The surface this binder covers on the molecular chaperone HtpG from Flavobacteriales is mostly helical and rich in leucine, with loops and polar side chains around its edges. The binder is a 79-residue helical miniprotein.

Target sequence: MTKEDEEKLKPVFEGLVSKDKFVVQFESMSETDVPMMITQSEFMRRMKEQQAMGGGGMNFMGNMPEMFNLVVNANHPLTSQILGEKSKKAQKNLAKQATDLALLAQGMLKGEELTAFIKRSVGLLSQEK

Starting binder: SSSDSIIDTLITLLETIVPVAPYNENLEDFLMIMIDVLEEKIEKTDPDSPKYKRYKRLLKIFKKILRKLRRKKRKEEKS

This is the structural model for those sequences.
Amino acid sequence: MTKEDEEKLKPVFEGLVSKDKFVVQFESMSETDVPMMITQSEFMRRMKEQQAMGGGGMNFMGNMPEMFNLVVNANHPLTSQILGEKSKKAQKNLAKQATDLALLAQGMLKGEELTAFIKRSVGLLSQEK
Amino acid sequence: SSSDSIIDTLITLLETIVPVAPYNENLEDFLMIMIDVLEEKIEKTDPDSPKYKRYKRLLKIFKKILRKLRRKKRKEEKS
């Protein structure tokens, strides 16, 4: 997938998650690796490690926003499929379903978002023509 | 159809992600709900219909994924 293709898809995924909590990244992983994954920000991981090592008696890290990476596998066939969707609505729907499942698998899809994901998924089974 | 494409995508994601994800109840609940819905649709669908074969295939896939997830639960409890 080209750099230009990534620039086309990045706003699609950025529109699906909170920019306060997620950075959208593309990585060239194996075609058989996961299409998407959630990782913790390297900055936040280092800050937590420094807090644990420092032991300064102050827990200011407990108040920092959680930051995660939504990592999209640039080499996965699903990513190419999403890029190739001609309808913007279909593209968004496919990307949304993929993103929400990745969140669900990490225990990060809860409340109204979980209910909506389940309802959409059941609705897909009910759309028979 | 676009619904079939999205369902196929969901299956691919589940088959790829579930083996590497930790167990969580919400994922199990999701799978059980999809299975229940598929079983109801199979019951109401003509066995000679192409839809019947698709529902049966989907049901088999979701049940396989659920079994893999439940194996993770048992492994995590036995550590």

All structures and binding outcomes here are computed, and none has been measured. Each variant is built on the best design so far, called the parent, and compared with it.

Is the Ser1Lys, Ser5Arg, Leu10Pro variant a stronger or weaker binder than the parent?

Prediction: Neither, about on par. Arg5 trades a hydrogen bond to target Gln81 for a salt bridge to Glu85, while Lys1 makes no lasting contact. Pro10 gives up target Phe117 but lies against Leu94, Gln97, Ala98 and Leu101, which may offset proline's usual cost in a helix.

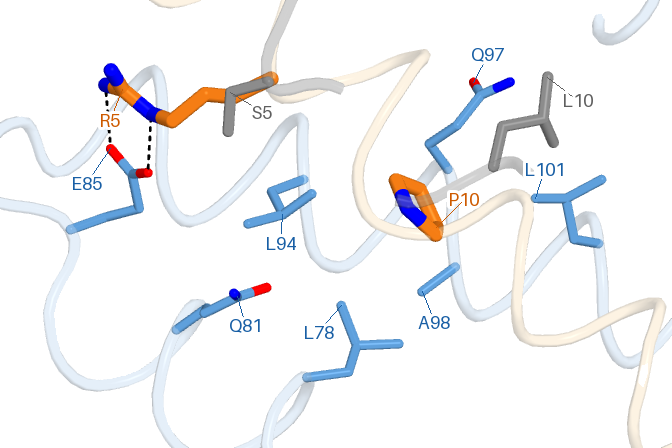
Leu10Pro and Ser5Arg near target Gln81, Glu85 and Leu101, with old side chains gray, new ones orange and target residues blue. Throughout, dashed lines are the polar contacts of just the one model drawn; a bond that most other predictions lack is treated as absent in the text.

Do Leu13Ile, Phe30Thr and Met34Ala make this a weaker binder?

Prediction: Yes, far weaker, with no reliable placement on the target. In the parent, Leu13 sits among target Pro35, Leu78, Ala98 and Leu101, Phe30 covers Leu104, Phe117 and Ser121, and Met34 covers Ser121, Val122 and Leu125. Shrinking the last two probably removes much of the hydrophobic contact.

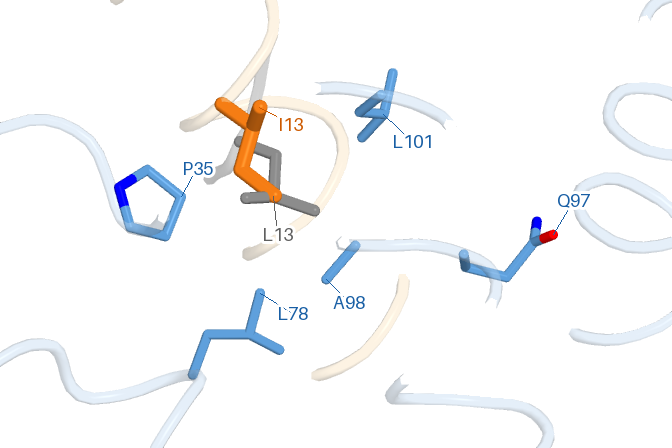
Leu13Ile beside target Pro35, Leu78, Ala98 and Leu101.

How would Ala21Arg, Asn26Ile and Lys51His change the interaction?

Prediction: They likely wouldn't change its strength. Arg21 hydrogen-bonds to target Gln106, and Ile26 adds Leu104 to its contact with Leu114. His51 forfeits the salt bridge to target Glu128, and binder Phe30 leaves Leu104, so gains and losses may cancel.

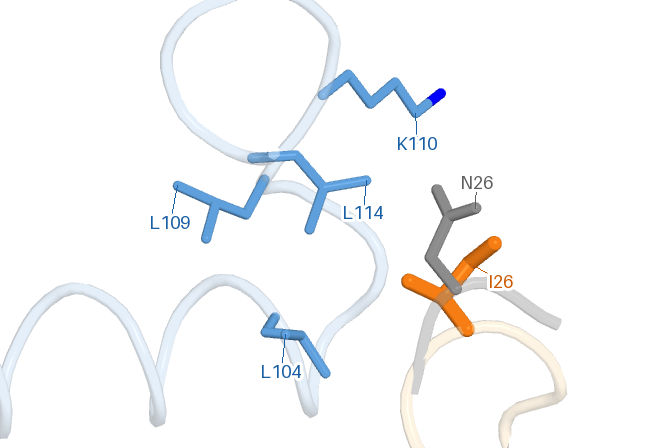
Asn26Ile beside target Leu104 and Leu114.

Does the Leu14Ile, Asn26Arg, Leu58Phe variant enhance binding?

Prediction: No, binding is essentially unaltered. Ile14 keeps target Leu101, and the larger Phe58 reaches Leu125. Arg26 hydrogen-bonds to the backbone of target Gly107 but brings its positive charge close to Lys110, possibly spending what it earns.

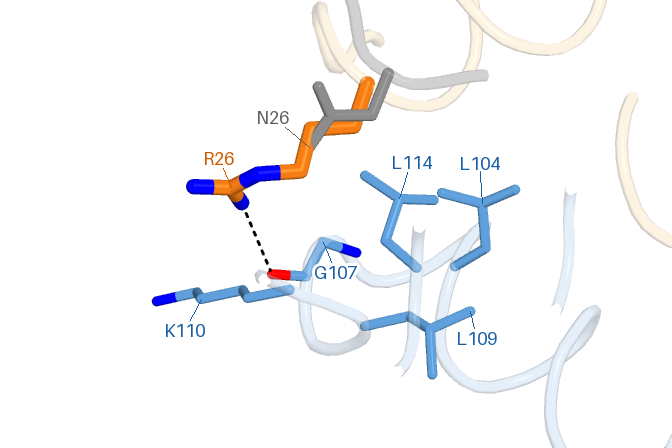
Asn26Arg near target Gly107, Lys110 and Leu114.

Do Ile6Pro, Leu14Met and Val37Ile bring about stronger binding?

Prediction: No, binding roughly matches the parent's. Pro6 retains target Leu124 but loses Gln97. Met14 still meets target Leu101, and Ile37 still meets Val122 and Leu125, as suits swaps between hydrophobic side chains.

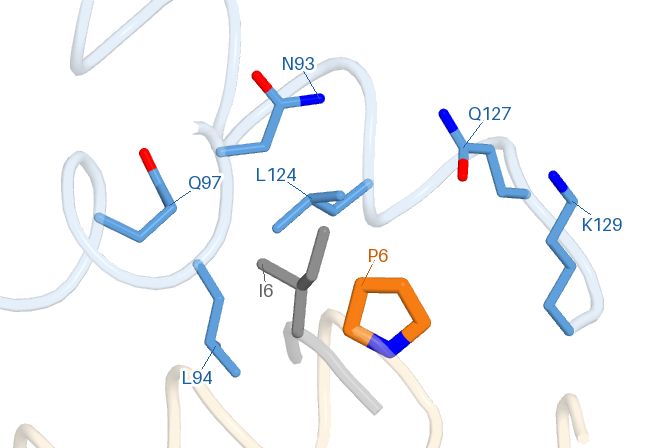
Ile6Pro near target Gln97 and Leu124.

Is the Ala21Val, Asn24Leu, Phe30Met variant predicted to be the better binder?

Prediction: No, far worse, and no dependable bound structure emerges. In the parent's loop, Ala21 touches target Ala105, and Asn24 hydrogen-bonds to the backbone of Leu104 and Ala105, which a leucine side chain cannot do. Met30 also lacks phenylalanine's flat ring. Either loss could be responsible.

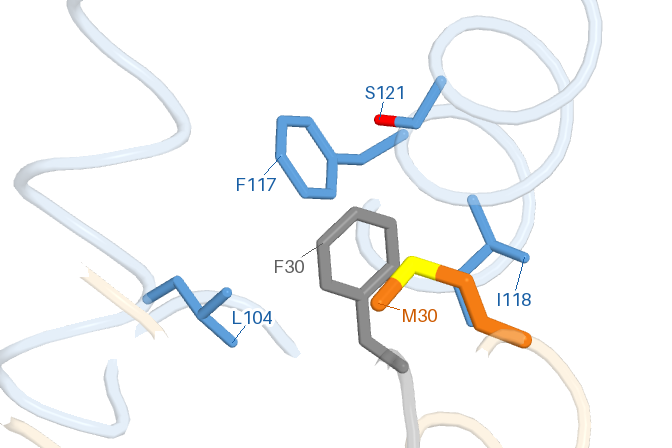
Phe30Met beside target Leu104, Phe117, Ile118 and Ser121.

Is the Ala21Gln, Asn26Val, Leu27His variant a stronger or weaker binder than the parent?

Prediction: Much weaker. Gln21 only grazes target Ala105, Val26 keeps Leu114, and His27 stays against Leu104. Contacts along the binder's first helix also rearrange. Since positions 21 and 26 have tolerated other changes, a polar histidine against a leucine is a plausible, unproven cause.

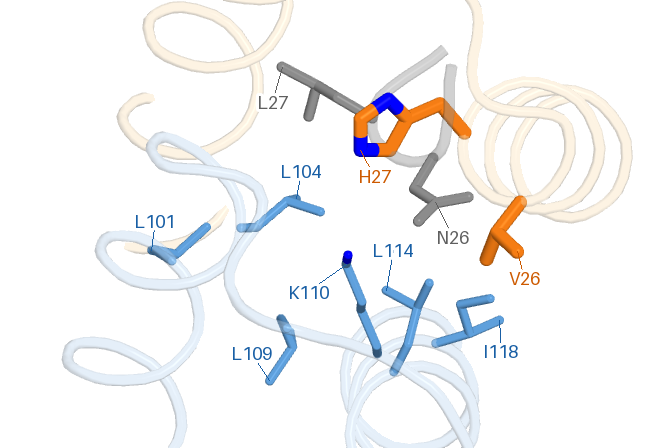
Asn26Val and Leu27His near target Leu104 and Leu114.

Do Ser3Asn, Leu13Met and Thr16Glu make this a weaker binder?

Prediction: No, a stronger one. Asn3 preserves the hydrogen bond to target Gln127 and adds contact with Leu124. Flexible Met13 fills the same hydrophobic site as leucine did. Glu16 leaves target Val34 and Pro35 to hydrogen-bond with His76, a good partner for a carboxylate. Credit cannot be divided among the changes, and all three pass into the new parent.

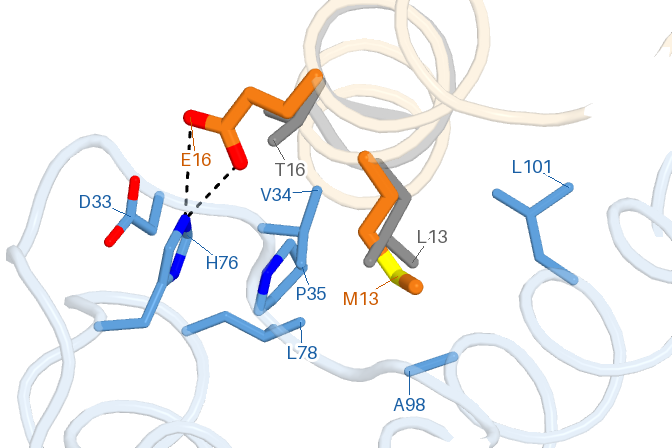
Leu13Met and Thr16Glu near target Pro35, His76, Leu78 and Leu101.

How would Glu16Tyr, Asn24Ser and Lys41Ile change the interaction?

Prediction: They would weaken it. Tyr16 still hydrogen-bonds to target His76 and spreads over the loop from Thr32 to Pro35. Ile41 stays on target Leu125 and Ser126 but cannot hydrogen-bond to the serine. The shorter Ser24 loses asparagine's bonds to the target backbone, perhaps outweighing tyrosine's added coverage.

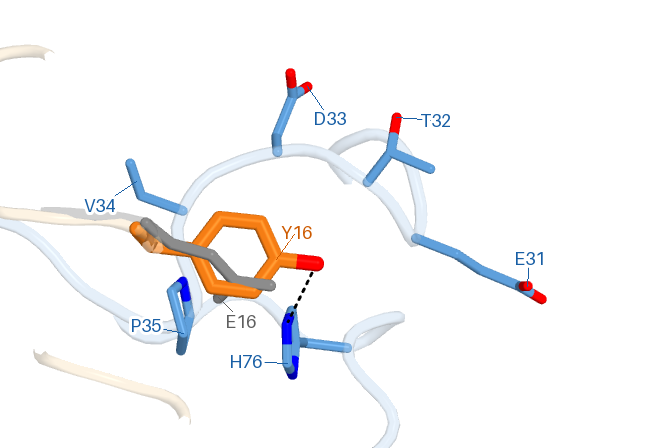
Glu16Tyr beside target Thr32, Asp33, Val34, Pro35 and His76.

Does the Leu10Asn, Ala21Leu, Asn24Ile variant enhance binding?

Prediction: No, it greatly reduces binding, and the binder shifts on the target. Position 10 leaves target Gln97, Leu101 and Phe117, and its asparagine bonds to the backbone of Leu124. Leu21 finds no stable partner, while Ile24 touches target Leu104 without the former hydrogen bonds. A polar group at a greasy site and a loosened loop may both contribute.

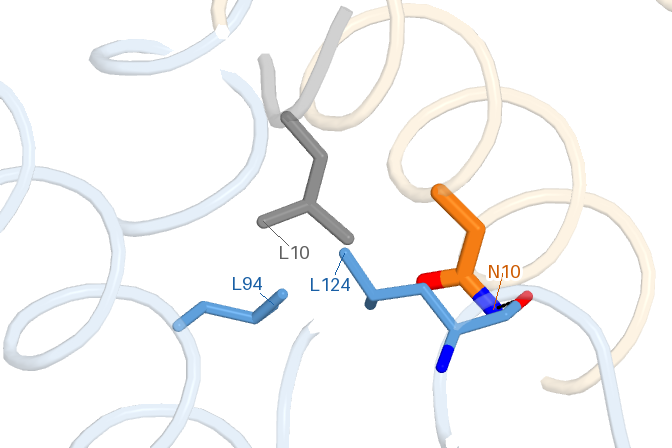
Leu10Asn near target Leu94 and Leu124, with the parent overlaid on the variant's pose.

Do Asn3Leu, Ile33Met and Tyr55Phe bring about stronger binding?

Prediction: No, binding weakens. Met33 keeps target Ile118, and Phe55 skims Leu125 as tyrosine did. Leu3 rests on target Leu124 and Gln127 but cannot hydrogen-bond to the glutamine. That is the only evident loss, so the contacts explain little.

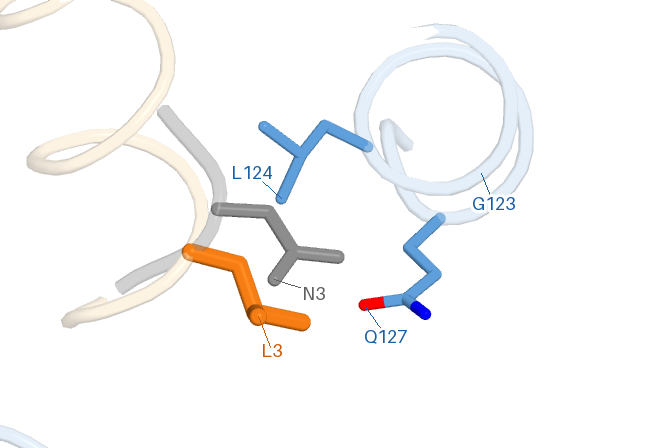
Asn3Leu beside target Leu124 and Gln127.

Is the Leu27Ala, Tyr55Arg, Leu58Ser variant predicted to be the better binder?

Prediction: No, worse. Arg55 gains a salt bridge to target Glu128, but Ala27 hardly reaches Leu104, and Ser58 loses its light touch on Leu125. Binder Leu38 also leaves that leucine. An exposed charge pair probably cannot repay the lost hydrophobic packing.

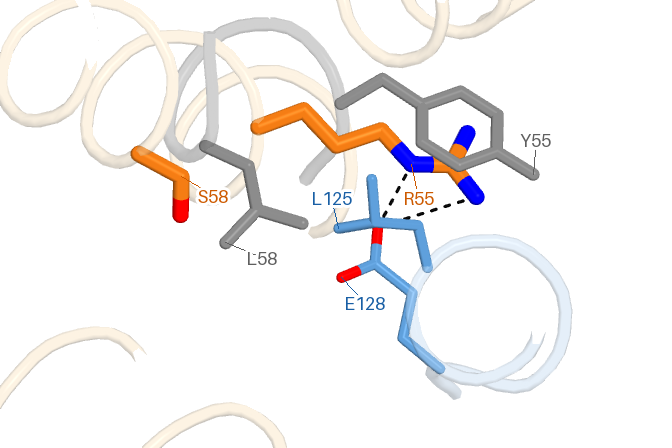
Tyr55Arg and Leu58Ser near target Leu125 and Glu128.

Is the Asp29Tyr, Val37Ala, Ile61Asp variant a stronger or weaker binder than the parent?

Prediction: Stronger. Where Asp29 had no steady partner, Tyr29 lies against target Ile118, and binder Phe30 joins it there. Ala37 largely withdraws from target Val122 and Leu125, and position 61 remains off the interface. Aromatic cover for Ile118 is a likely benefit, though it is not tested alone. This variant becomes the parent.

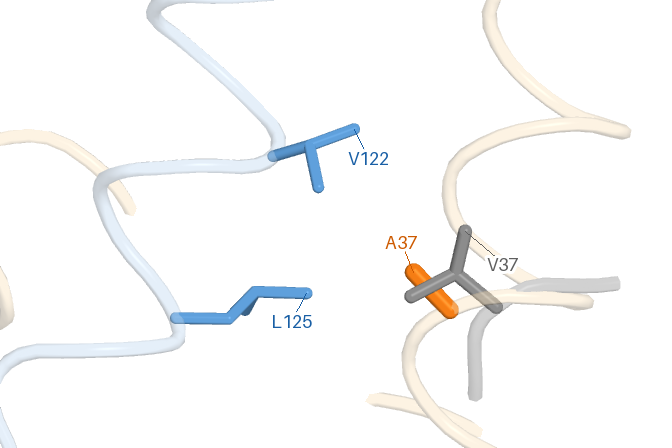
Val37Ala beside target Val122 and Leu125.

Do Ile7Pro, Glu16Met and Ile17Leu make this a weaker binder?

Prediction: Yes, weaker. Pro7 keeps target Leu125 but loses Leu124, and may strain the first helix. Met16 exchanges the hydrogen bond to target His76 for contact with Thr32 and Val34, while Leu17 adds Val34 to its contact with Ala105. The new packing apparently falls short of the losses.

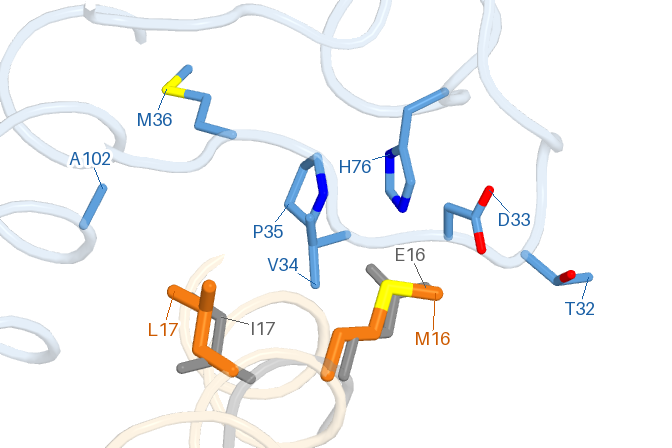
Glu16Met and Ile17Leu near target Thr32, Val34 and His76.

How would Ser5Arg, Ile17Glu and Ser79Gln change the interaction?

Prediction: They would likely leave its strength as it is. Arg5 again swaps target Gln81 for a salt bridge to Glu85, and position 79 stays clear of the target. Glu17 touches target Val34 instead of Ala105, which binder Ala21 picks up, suggesting that position 17 need not be hydrophobic.

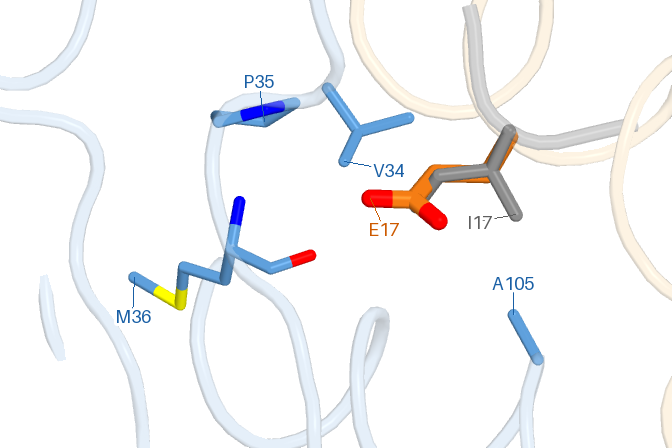
Ile17Glu near target Val34 and Ala105.

Does the Asp4Gln, Met13Trp, Met34Asn variant enhance binding?

Prediction: No, it sharply reduces binding. Gln4 just brushes target Gln81. Trp13 keeps methionine's partners and adds target Met36 and Ala102, but its bulk may crowd the site, as binder residues 3, 5 and 6 lose contacts. Short, polar Asn34 all but abandons target Ser121, Val122 and Leu125, another likely cost.

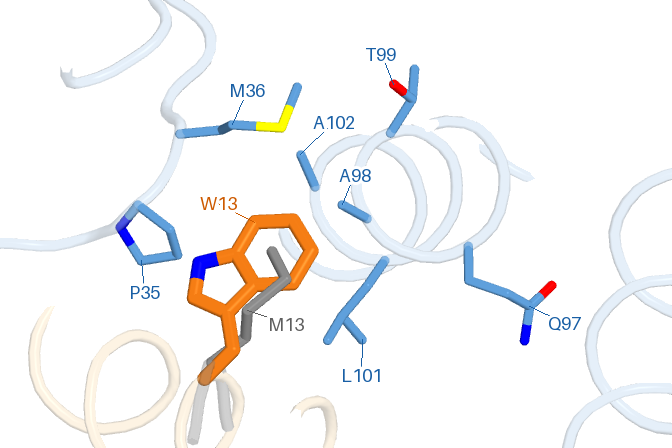
Met13Trp among target Pro35, Met36, Ala98, Leu101 and Ala102.

The best design carries Ser3Asn, Leu13Met, Thr16Glu, Asp29Tyr, Val37Ala and Ile61Asp. It is predicted to bind far better than the starting binder, with a confidently modelled interface.

Final binder: SSNDSIIDTLITMLEEIVPVAPYNENLEYFLMIMIDALEEKIEKTDPDSPKYKRYKRLLKDFKKILRKLRRKKRKEEKS

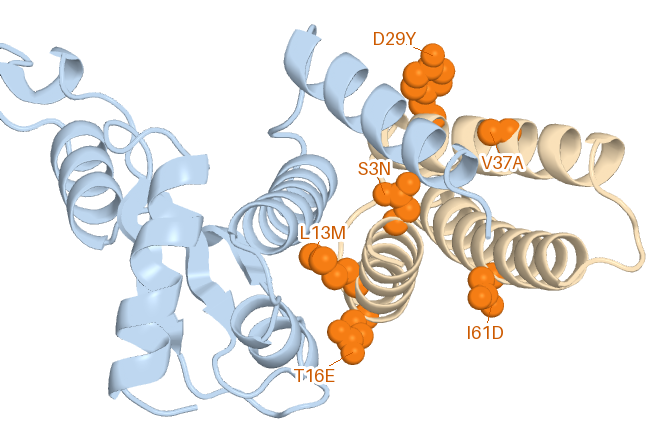
The final complex, with the target pale blue, the binder pale orange and side chains that differ from the start as orange spheres.

The predictions favor hydrophobic side chains from two binder helices, although grouped changes make each position's role an inference. On the first helix, they favor nonpolar residues at 10 and 14 against target Leu101, and methionine or leucine at 13 among Pro35, Leu78, Ala98 and Leu101. On the second, they favor Leu27 against target Leu104, Tyr29 and Phe30 over Ile118 and its surroundings, and Met34 across Ser121, Val122 and Leu125.

Among polar contacts, they favor binder Asn24 bonding to the backbone of target Leu104 and Ala105, and Glu16 paired with target His76. Binder positions 5, 17 and 37 appear more forgiving, and variants with new salt bridges at the rim show no net predicted gain. The changes to avoid, on these predictions, are replacing Asn24 or Phe30, putting small or polar residues at 27 or 34, and introducing asparagine at 10 or tryptophan at 13.